# Editing a nanobody against acylphosphatase

The target is acylphosphatase from Bacteroidota.

Target sequence: MRKSFNIIVAGKVQGVWFRSSTLRKASDLTIVGWVRNCENGNVEIHAEGEEMDLELFVEWCKVGPELARVDDITVSEAKEVRCDDFLIANKSIG

Starting nanobody, numbered sequentially rather than by an antibody scheme: EVQLVESGGGLVQPGGSLRLSCAASGRTSSIYQMAWFRQAPGQEREFVAGIFLSVGKTLYADSVRGRFTNSRDNSKNTLYLQMNSLRAEDTAVYYCAANADKYEFSLKNKEKYDYWGQGTLVTVSS

Here is the predicted structure of the unmutated complex.
């Protein structure tokens, strides 16, 4: 069964390879969507995939890459937009 | 259903230590996160420390980091809060909380917790 989540990661999560690590993890689990840095210092992720794969992906997000300090993660169900790939998005630059 | 019972509160002098326990019973295999919150008179409940059970990751409020330690026994049915170097501002009723929803959660947000204990009072006074 496919699911879609919005994931907000708070803490020391920018400038620590979070986005690139997320891209690799998503590829490993066949997750599509996007990841971006937010202006408030958080990382935001949209993730779509099979439920079991998404559960593993969310478990990874609770920890993040070695250099990150994850202080909290907020997960909520999101509307599927049928992404084709997993991308690093630059919305926070615009 | 899940039931949570806190114990270990009491009166302690500044600089002292206490260990709180939260015993969980019922459908405990459905719990994904547990946390301690506290409430001083006239204040809202505030996050103290929490754990994502699946990964064993513990998070702390800045006001207690380095002084308080979350842990649990191997059965995963009891959460402990070791409180060291206690200060007067740590005086509060301490509540244990648990969440069973793996699709809608946040460790620090009290509104995301389904189950709450009755609380145990900690008083730090000379």
């Amino acid at each position: 069964m496919r699911k879609s989540f919005n994931i907000i990661v708070a803490g020391k999560v920018q400038g620590v390879w979070f986005r690139s690590s997320t891209l690799r993890k998503a590829s490993d689990l066949t997750i599509v969507g996007w990841v971006r840095n937010c202006e408030n210092g958080n990382v935001e992720i949209h993730a779509e995939g099979e439920e079991m794969d998404l559960e593993l992906f969310v478990e990874w997000c609770k920890v993040g890459p070695e250099l990150a300090r994850v202080d909290d993660i907020t997960v909520s169900e999101a509307k599927e937009v049928r992404c084709d790939d997993f991308l690093i998005a630059n919305k926070s630059i615009g | 259903e899940v039931q949570l019972v806190e114990s270990g509160g009491g009166l302690v002098q500044p600089g002292g230590s206490l260990r709180l326990s939260c015993a969980a019973s019922g459908r405990t295999s459905s719990i994904y996160q547990m946390a301690w919150f506290r409430q001083a008179p006239g204040q809202e409940r505030e996050f103290v420390a929490g754990i994502f059970l699946s990964v064993g990751k513990t998070l702390y409020a800045d006001s207690v980091r380095g002084r308080f330690t979350n842990s649990r026994d191997n059965s995963k049915n009891t959460l402990y809060l070791q409180m060291n170097s206690l200060r007067a501002e740590d005086t509060a009723v301490y509540y244990c909380a648990a969440n069973a929803d793996k699709y809608e959660f946040s460790l620090k947000n009290k509104e995301k917790y389904d189950y709450w204990g009755q609380g145990t009072l900690v008083t730090v006074s000379s």

Every structure and outcome here is a model's prediction, and none has been checked by experiment.

## CDR2 and CDR3 along the target's helix and strands

Q: In the binder's CDR2, Ser54 hydrogen-bonds to target Glu59 and Lys62, and Leu59 rests against target Asp71. What follows from Ser54 to Arg with Leu59 to Ile?

A: The pair is predicted to stabilize the complex and becomes the parent sequence for the next step. Arg54 trades the hydrogen bonds for packing against target Glu59, while Ile59 still meets Asp71. A positive charge may suit this acidic helix, though neither edit is tested alone.

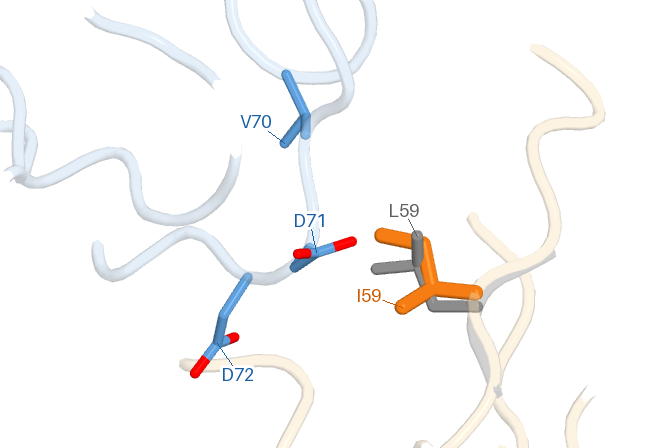
Binder Leu59 to Ile beside target Val70, Asp71 and Asp72, with the old side chain gray, the new one orange and target residues blue. Only one of the repeated predictions is pictured each time, with dashes for its possible hydrogen bonds; only those that persist from model to model count as bonds in the text.

Q: Binder Phe52 lies against target Lys62 and Ile73, and Leu107 in CDR3 shares a backbone hydrogen bond with that isoleucine. How do Phe52 to Asn and Leu107 to Phe fare?

A: They come out far behind in the prediction, and the model cannot place the binder reliably. A small polar asparagine probably cannot replace the ring's nonpolar packing, but either edit could contribute.

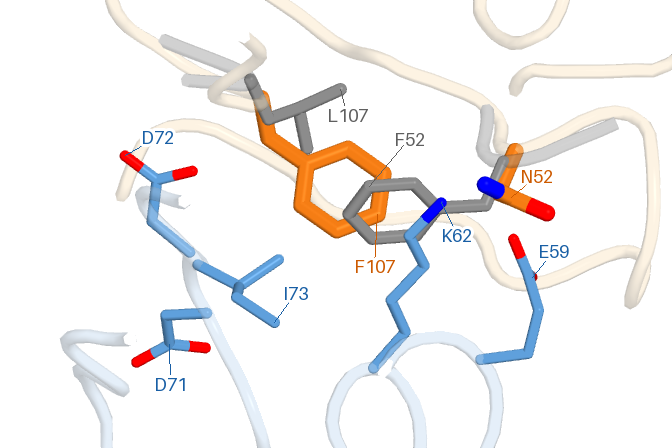
Binder Phe52 to Asn and Leu107 to Phe near target Lys62, Asp72 and Ile73.

Q: Binder Phe105 nestles among target Val58, Lys62, Ile73 and Val75, pairing backbones with Val75. Binder Ser106 touches and hydrogen-bonds to target Thr74. What about Phe105 to Trp with Ser106 to Pro?

A: Predicted affinity falls sharply, and no dependable pose emerges. Tryptophan may be too large for the space between helix and strand, and proline, lacking both a hydroxyl and a backbone NH, may disturb the strand pairing.

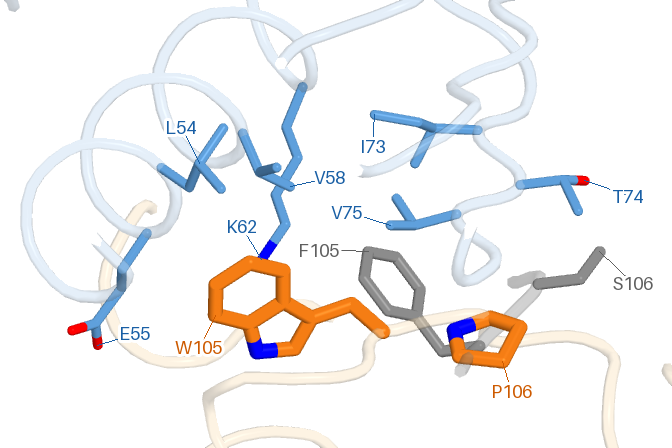
Binder Phe105 to Trp and Ser106 to Pro among target Val58, Lys62, Thr74 and Val75.

Q: Binder Glu104 touches target Ser76 and bonds to the backbone of Glu77, close to that residue's like charge. Binder Phe105 and Leu107 pair with the same strand. What do Glu104 to Pro, Phe105 to Leu and Leu107 to Asp do?

A: The predicted effect is strongly negative, with the binder's position left uncertain. Proline restricts the loop, leucine offers less surface, and aspartate brings negative charge toward target Asp72. Any of these could be responsible.

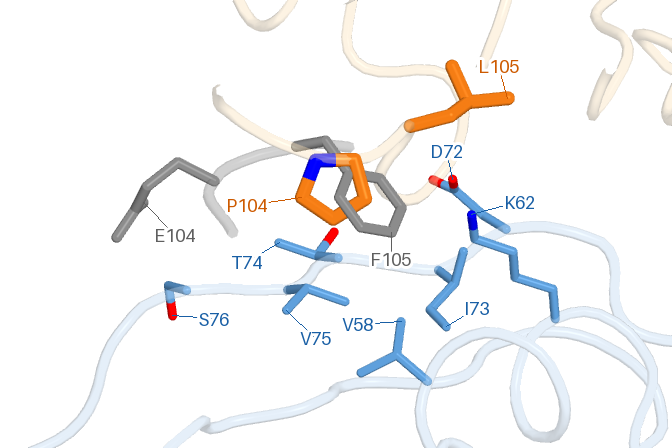
Binder Glu104 to Pro and Phe105 to Leu, laid onto the parent's pose near target Val58, Val75 and Ser76.

Q: Binder Tyr103 covers target Lys3, Phe5 and Glu51, hydrogen-bonding to the glutamate, while Leu107 bonds to the backbone of target Ile73. Where do Tyr103 to Gln and Leu107 to Tyr lead?

A: They are expected to reduce affinity greatly, and the model settles on no trustworthy arrangement. Glutamine may cover target Phe5 poorly without adding a compensating charge, although the tyrosine's share is unknown.

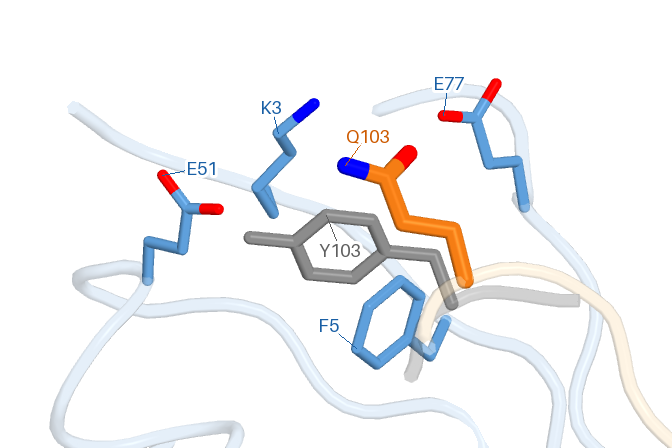
Binder Tyr103 to Gln beside target Lys3, Phe5, Glu51 and Glu77.

## CDR1 and CDR2 at the rim

Q: Tyr32 in the binder's CDR1 hydrogen-bonds to target Glu55. What does Tyr32 to Leu do by itself?

A: Predicted affinity rises, and Leu32 is carried forward. It makes no lasting contact with the target, so the old bond appears dispensable. Binder Glu104 also stops sitting close to target Glu77, suggesting relief of repulsion, but the contacts do not fully explain the gain.

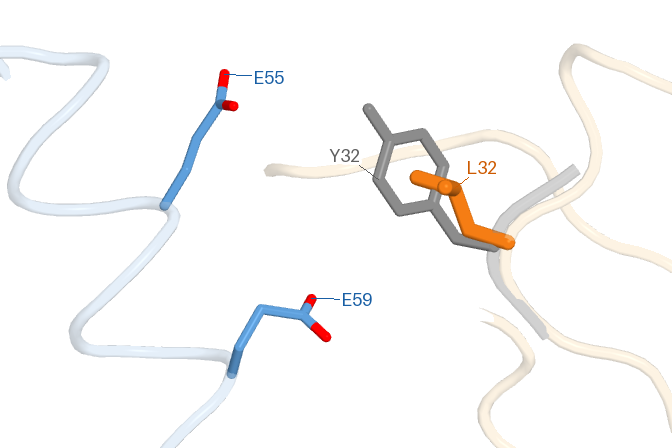
Binder Tyr32 to Leu near target Glu55 and Glu59.

Q: Binder Lys57 only grazes target Lys62, Val63 and Val70, and Leu107 now bonds through its backbone to target Asp72. How does Lys57 to Arg with Leu107 to Phe compare?

A: It comes out ahead in the prediction, and both edits enter the parent sequence. Arg57 hydrogen-bonds to the backbone of target Val70. Phe107 keeps the Asp72 bond and pairs backbones with target Ile73, which binder Phe105 now also touches. A closer fit along this strand may be the benefit.

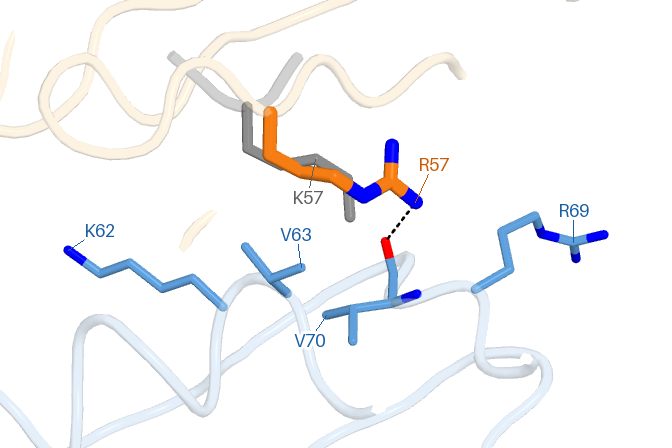
Binder Lys57 to Arg near target Lys62, Val63, Arg69 and Val70.

## The acidic patches at either end of the strand

Q: Binder Ile59 meets target Asp71, and Tyr103 touches target Lys3, Phe5, Glu51 and Glu77. Binder Lys108 hydrogen-bonds to target Asp71 and Asp72. What comes of Ile59 to Tyr, Tyr103 to Asp and Lys108 to Arg?

A: The trio is predicted to destabilize the complex severely. Asp103 gains a salt bridge to target Lys3 but sits near Glu77, where repulsion is likely. Tyr59 and Arg108 both lose target Asp71, and binder Arg54 and Val55 leave target Glu59, so the cost may be spread widely.

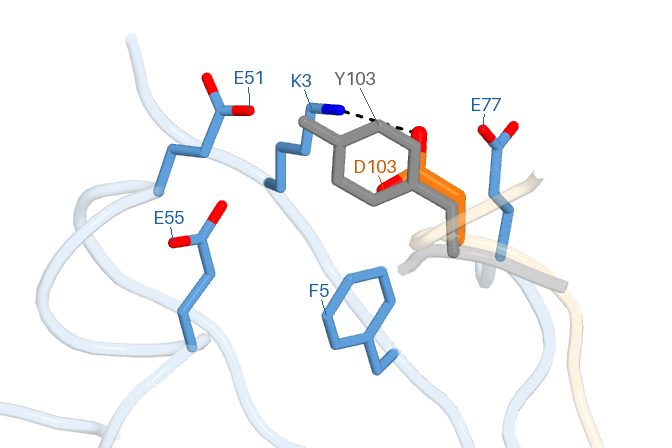
Binder Tyr103 to Asp among target Lys3, Phe5, Glu51 and Glu77.

Q: Binder Val55 leans on target Glu59 and Val63, and Ser106 bonds to target Thr74. What is the effect of Val55 to Asp with Ser106 to Phe?

A: The predicted effect is heavily negative, and no reliable pose is found. Aspartate would put negative charge beside target Glu59, while phenylalanine would replace a small hydrogen-bonding group with bulk. Either could spoil the fit.

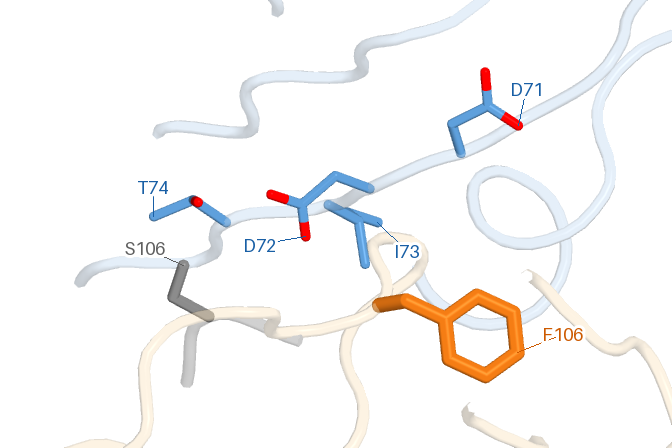
Binder Ser106 to Phe, laid onto the parent's pose near target Asp72, Ile73 and Thr74.

Q: Gln33 in the binder's CDR1 hydrogen-bonds to target Lys62, and Tyr103 lies over target Lys3, Phe5, Glu51 and Glu77. How do Gln33 to Asn and Tyr103 to Arg perform?

A: They are expected to enhance affinity, and both are kept. Asn33 preserves the Lys62 bond. Arg103 forms salt bridges with target Glu51 and Glu77, pairs backbones with Glu77 and still packs against Phe5. Attraction to the glutamates plausibly outweighs the nearby positive charge of target Lys3.

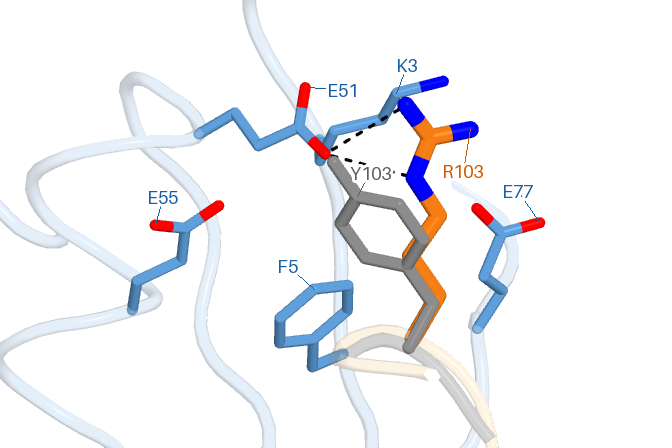
Binder Tyr103 to Arg among target Lys3, Phe5, Glu51 and Glu77.

Q: With binder Arg103 bridging those glutamates and Ile59 against target Asp71, what do Ile59 to Leu and Arg103 to His bring?

A: Predicted affinity falls. Leu59 still touches Asp71, and His103 keeps the packing and backbone pairing, but its salt bridges give way to ordinary hydrogen bonds. Histidine is mostly neutral, so lost charge is a likely cause, though the leucine may matter too.

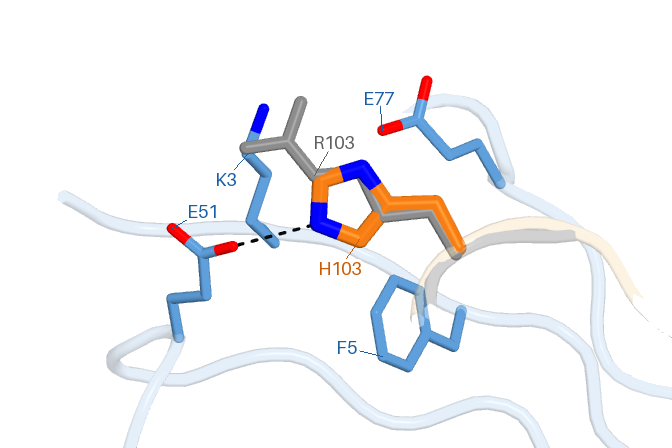
Binder Arg103 to His beside target Phe5, Glu51 and Glu77.

Q: Binder Ile59 contacts target Asp71, and the backbone of Phe107 bonds to target Asp72 and Ile73. What if Ile59 to Leu accompanies Phe107 to Ile?

A: This step lands far behind in the prediction. Leu59 keeps its contact and Ile107 still pairs with Ile73, but binder residues 107 and 108 both lose their backbone bonds to target Asp72. Isoleucine branches close to the backbone, which might shift this part of the loop.

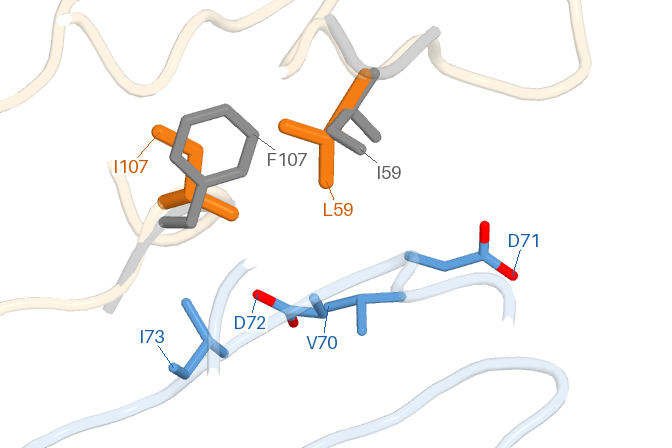
Binder Phe107 to Ile and Ile59 to Leu near target Asp71, Asp72 and Ile73.

## The CDR3 core and its flanks

Q: Binder Arg103 holds target Glu51 and Glu77, while Phe105 sits against target Val58, Lys62 and Val75. What results from Arg103 to Gly and Phe105 to Leu?

A: The edits are predicted to destabilize the complex greatly, leaving no well-defined placement. Glycine removes the charged side chain and loosens the loop, and leucine shrinks the nonpolar anchor. Their separate costs cannot be told apart.

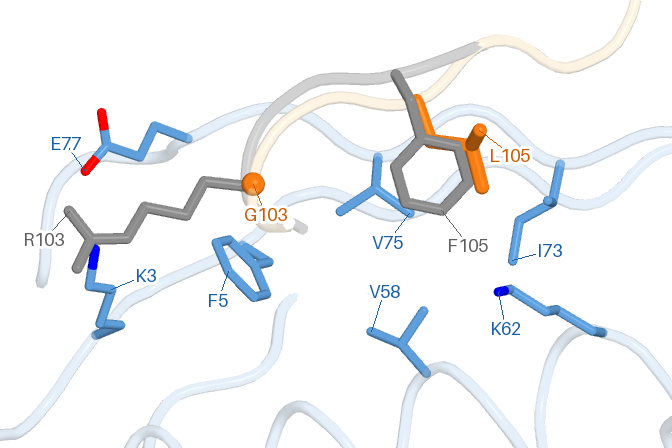
Binder Arg103 to Gly and Phe105 to Leu near target Phe5, Val58, Val75 and Glu77.

Q: Binder Arg57 bonds to the backbone of target Val70, Phe107 bonds to target Asp72 and Ile73, and Tyr113 in CDR3 has no persistent target contact. How do Arg57 to Lys, Phe107 to Leu and Tyr113 to Met fare?

A: The predicted effect is positive, and all three join the parent sequence. Lys57 now reaches the backbones of target Lys62 and Val70, Leu107 keeps the Asp72 bond, and binder Ser106 moves its hydrogen bond from target Thr74 to Asp72. Met113 stays off the target. Since the other edits undo an earlier gain, methionine may help indirectly through loop shape, or their preferences may depend on the surrounding sequence.

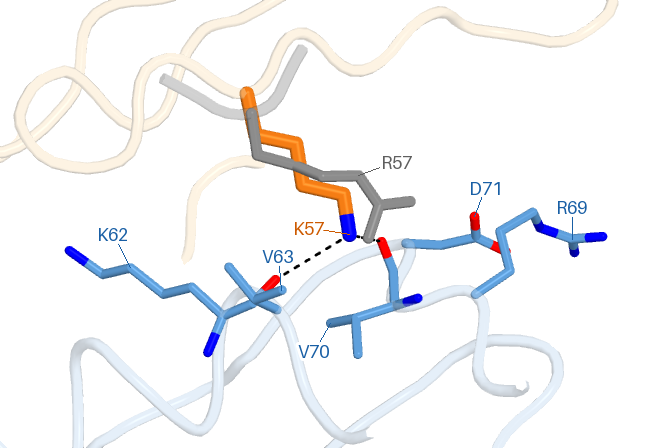
Binder Arg57 to Lys near target Lys62, Val63 and Val70.

Q: Binder Lys102 packs against target Glu55 and forms a salt bridge with it. What does Lys102 to Asn do alone?

A: Predicted affinity drops steeply. Asn102 hydrogen-bonds to target Glu55, Glu59 and Lys62 and touches Val58, but the salt bridge is gone and binder Val55 loses target Lys62. Neutral hydrogen bonds apparently cannot stand in for a long, positive side chain on this acidic helix.

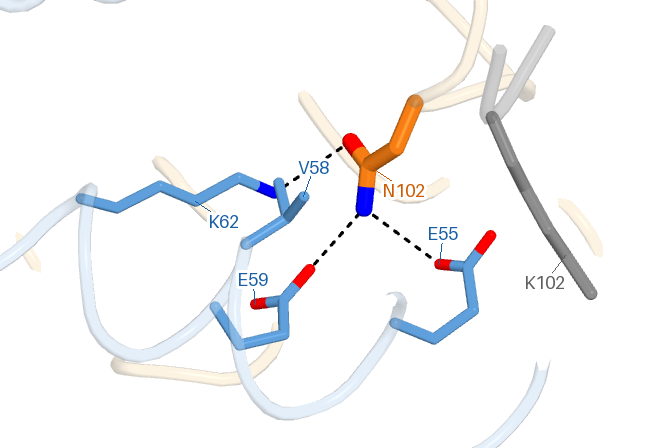
Binder Lys102 to Asn beside target Glu55, Val58, Glu59 and Lys62.

Q: Binder Ile59 rests on target Asp71, and Leu107 makes a backbone bond to target Asp72. What follows from Ile59 to Thr with Leu107 to Phe?

A: The pair is expected to reduce affinity substantially. Thr59 adds a bond to the Asp71 backbone and Phe107 packs against Asp72, yet binder Lys57 loses its bonds to target Lys62 and Val70. Phe107 was part of an earlier gain, so threonine shifting CDR2 is a reasonable but unproven explanation.

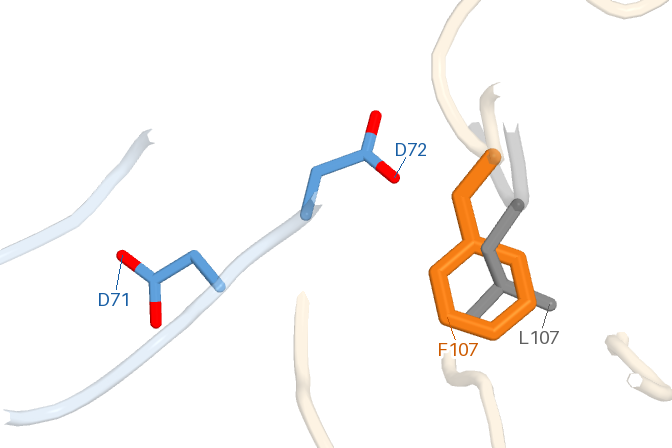
Binder Leu107 to Phe beside target Asp71 and Asp72.

Q: Binder Arg103 bridges target Glu51 and Glu77, and Phe105 touches target Val58, Lys62, Ile73 and Val75. What about Arg103 to Tyr with Phe105 to Asn?

A: The variant trails far behind in the prediction. Tyr103 merely brushes target Glu51. Asn105 bonds to target Lys62 but loses Val58, Ile73 and the backbone pairing with Val75. Tyrosine made good contact in earlier designs, which suggests that it needs the neighboring phenylalanine to hold the loop in place.

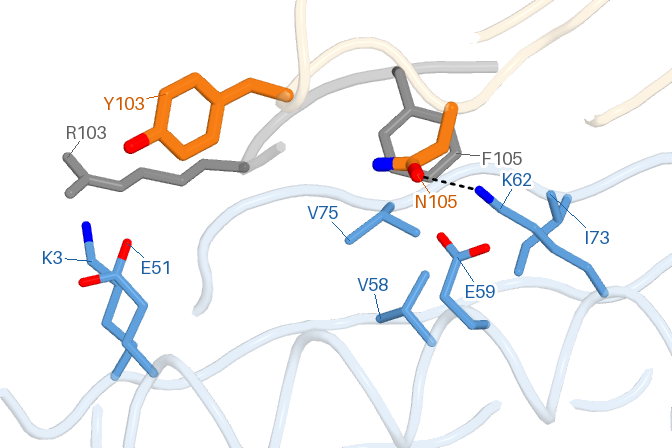
Binder Arg103 to Tyr and Phe105 to Asn near target Glu51, Val58, Lys62 and Val75.

Q: Binder Asn33 now only skims target Lys62, and Glu104 lightly touches target Val75 and Ser76. What do Asn33 to Gly and Glu104 to Lys change?

A: The predicted effect is negative. Gly33 has no stable target contact, and Lys104 just grazes Val75 without forming a salt bridge. Binder Phe105 loses target Val58, and binder Val55 loses target Lys62, so these peripheral residues may help position their neighbors.

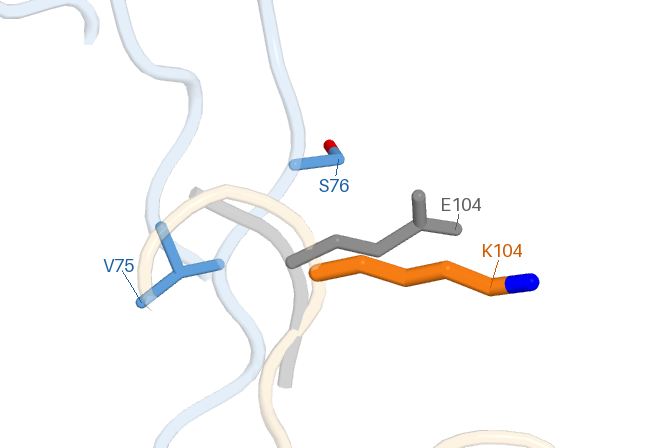
Binder Glu104 to Lys near target Val75 and Ser76.

Q: Binder Arg103 engages target Phe5, Glu51 and Glu77, while Lys108 packs against target Asp72 and bonds to it through the backbone. How do Arg103 to Phe and Lys108 to His compare?

A: Predicted affinity falls a long way. Phe103 packs against target Phe5, Glu51, Leu54, Glu55 and Val58, giving up the salt bridges and the pairing with Glu77. His108 adds a bond to target Asp72, while binder Lys57 loses its backbone partners. Extra packing probably cannot repay the loss of positive charge at these acidic sites.

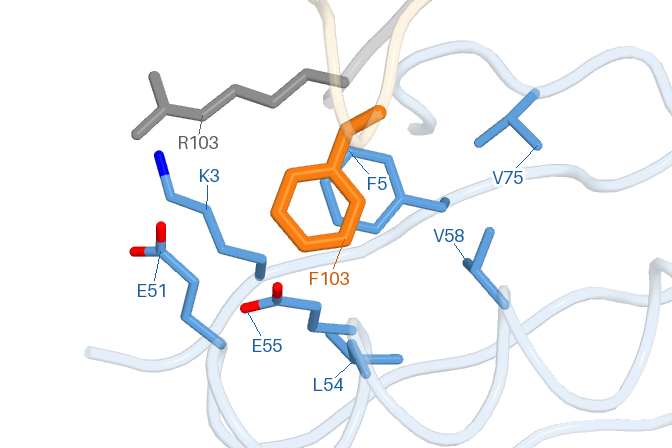
Binder Arg103 to Phe among target Phe5, Glu51, Leu54, Glu55 and Val58.

## The interface as a whole

The best design carries Tyr32 to Leu, Gln33 to Asn, Ser54 to Arg, Leu59 to Ile, Tyr103 to Arg and Tyr113 to Met. It comes out far ahead of the start in the prediction, with a confidently modelled interface.

Final sequence: EVQLVESGGGLVQPGGSLRLSCAASGRTSSILNMAWFRQAPGQEREFVAGIFLRVGKTIYADSVRGRFTNSRDNSKNTLYLQMNSLRAEDTAVYYCAANADKREFSLKNKEKMDYWGQGTLVTVSS

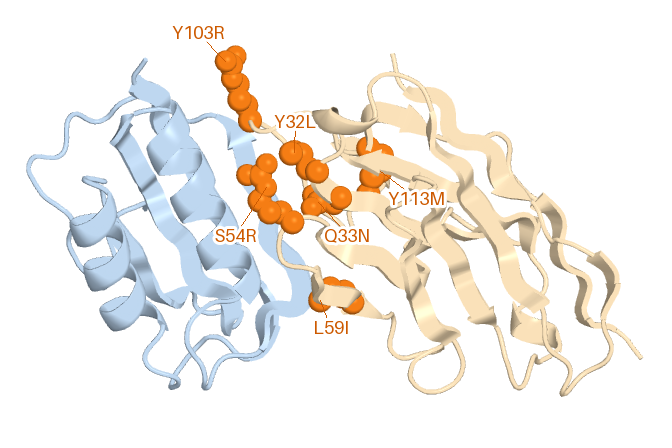
The whole final complex, with the target pale blue, the binder pale orange and side chains that differ from the start as orange spheres.

The predictions favor a CDR3 that runs along the target strand from Asp72 to Glu77, with long, positive side chains facing the acidic residues. Binder Lys102 pairs with target Glu55, the preference best supported by a single edit. Binder Arg103 bridges target Glu51 and Glu77, and binder Lys108 lies against target Asp72. Between them, the models favor phenylalanine at binder position 105 against target Val58, Lys62, Ile73 and Val75, followed by a small polar serine at 106. Leucine or phenylalanine can serve at 107, depending on context, with its backbone bonded to target Asp72.

In CDR2, the favored arrangement has binder Phe52, Arg54 and Val55 on the target helix around Glu59 and Lys62, binder Lys57 reaching the target backbone, and binder Ile59 against target Asp71. In CDR1, leucine is preferred over tyrosine at position 32.

The predictions argue against removing the positive charge at binder positions 102 or 103, adding aspartate near the target's acidic residues, replacing binder Phe52 or Phe105, and putting proline into the strand-pairing stretch of CDR3. Apart from positions 32 and 102, these preferences come from combined edits and are less certain for any one residue.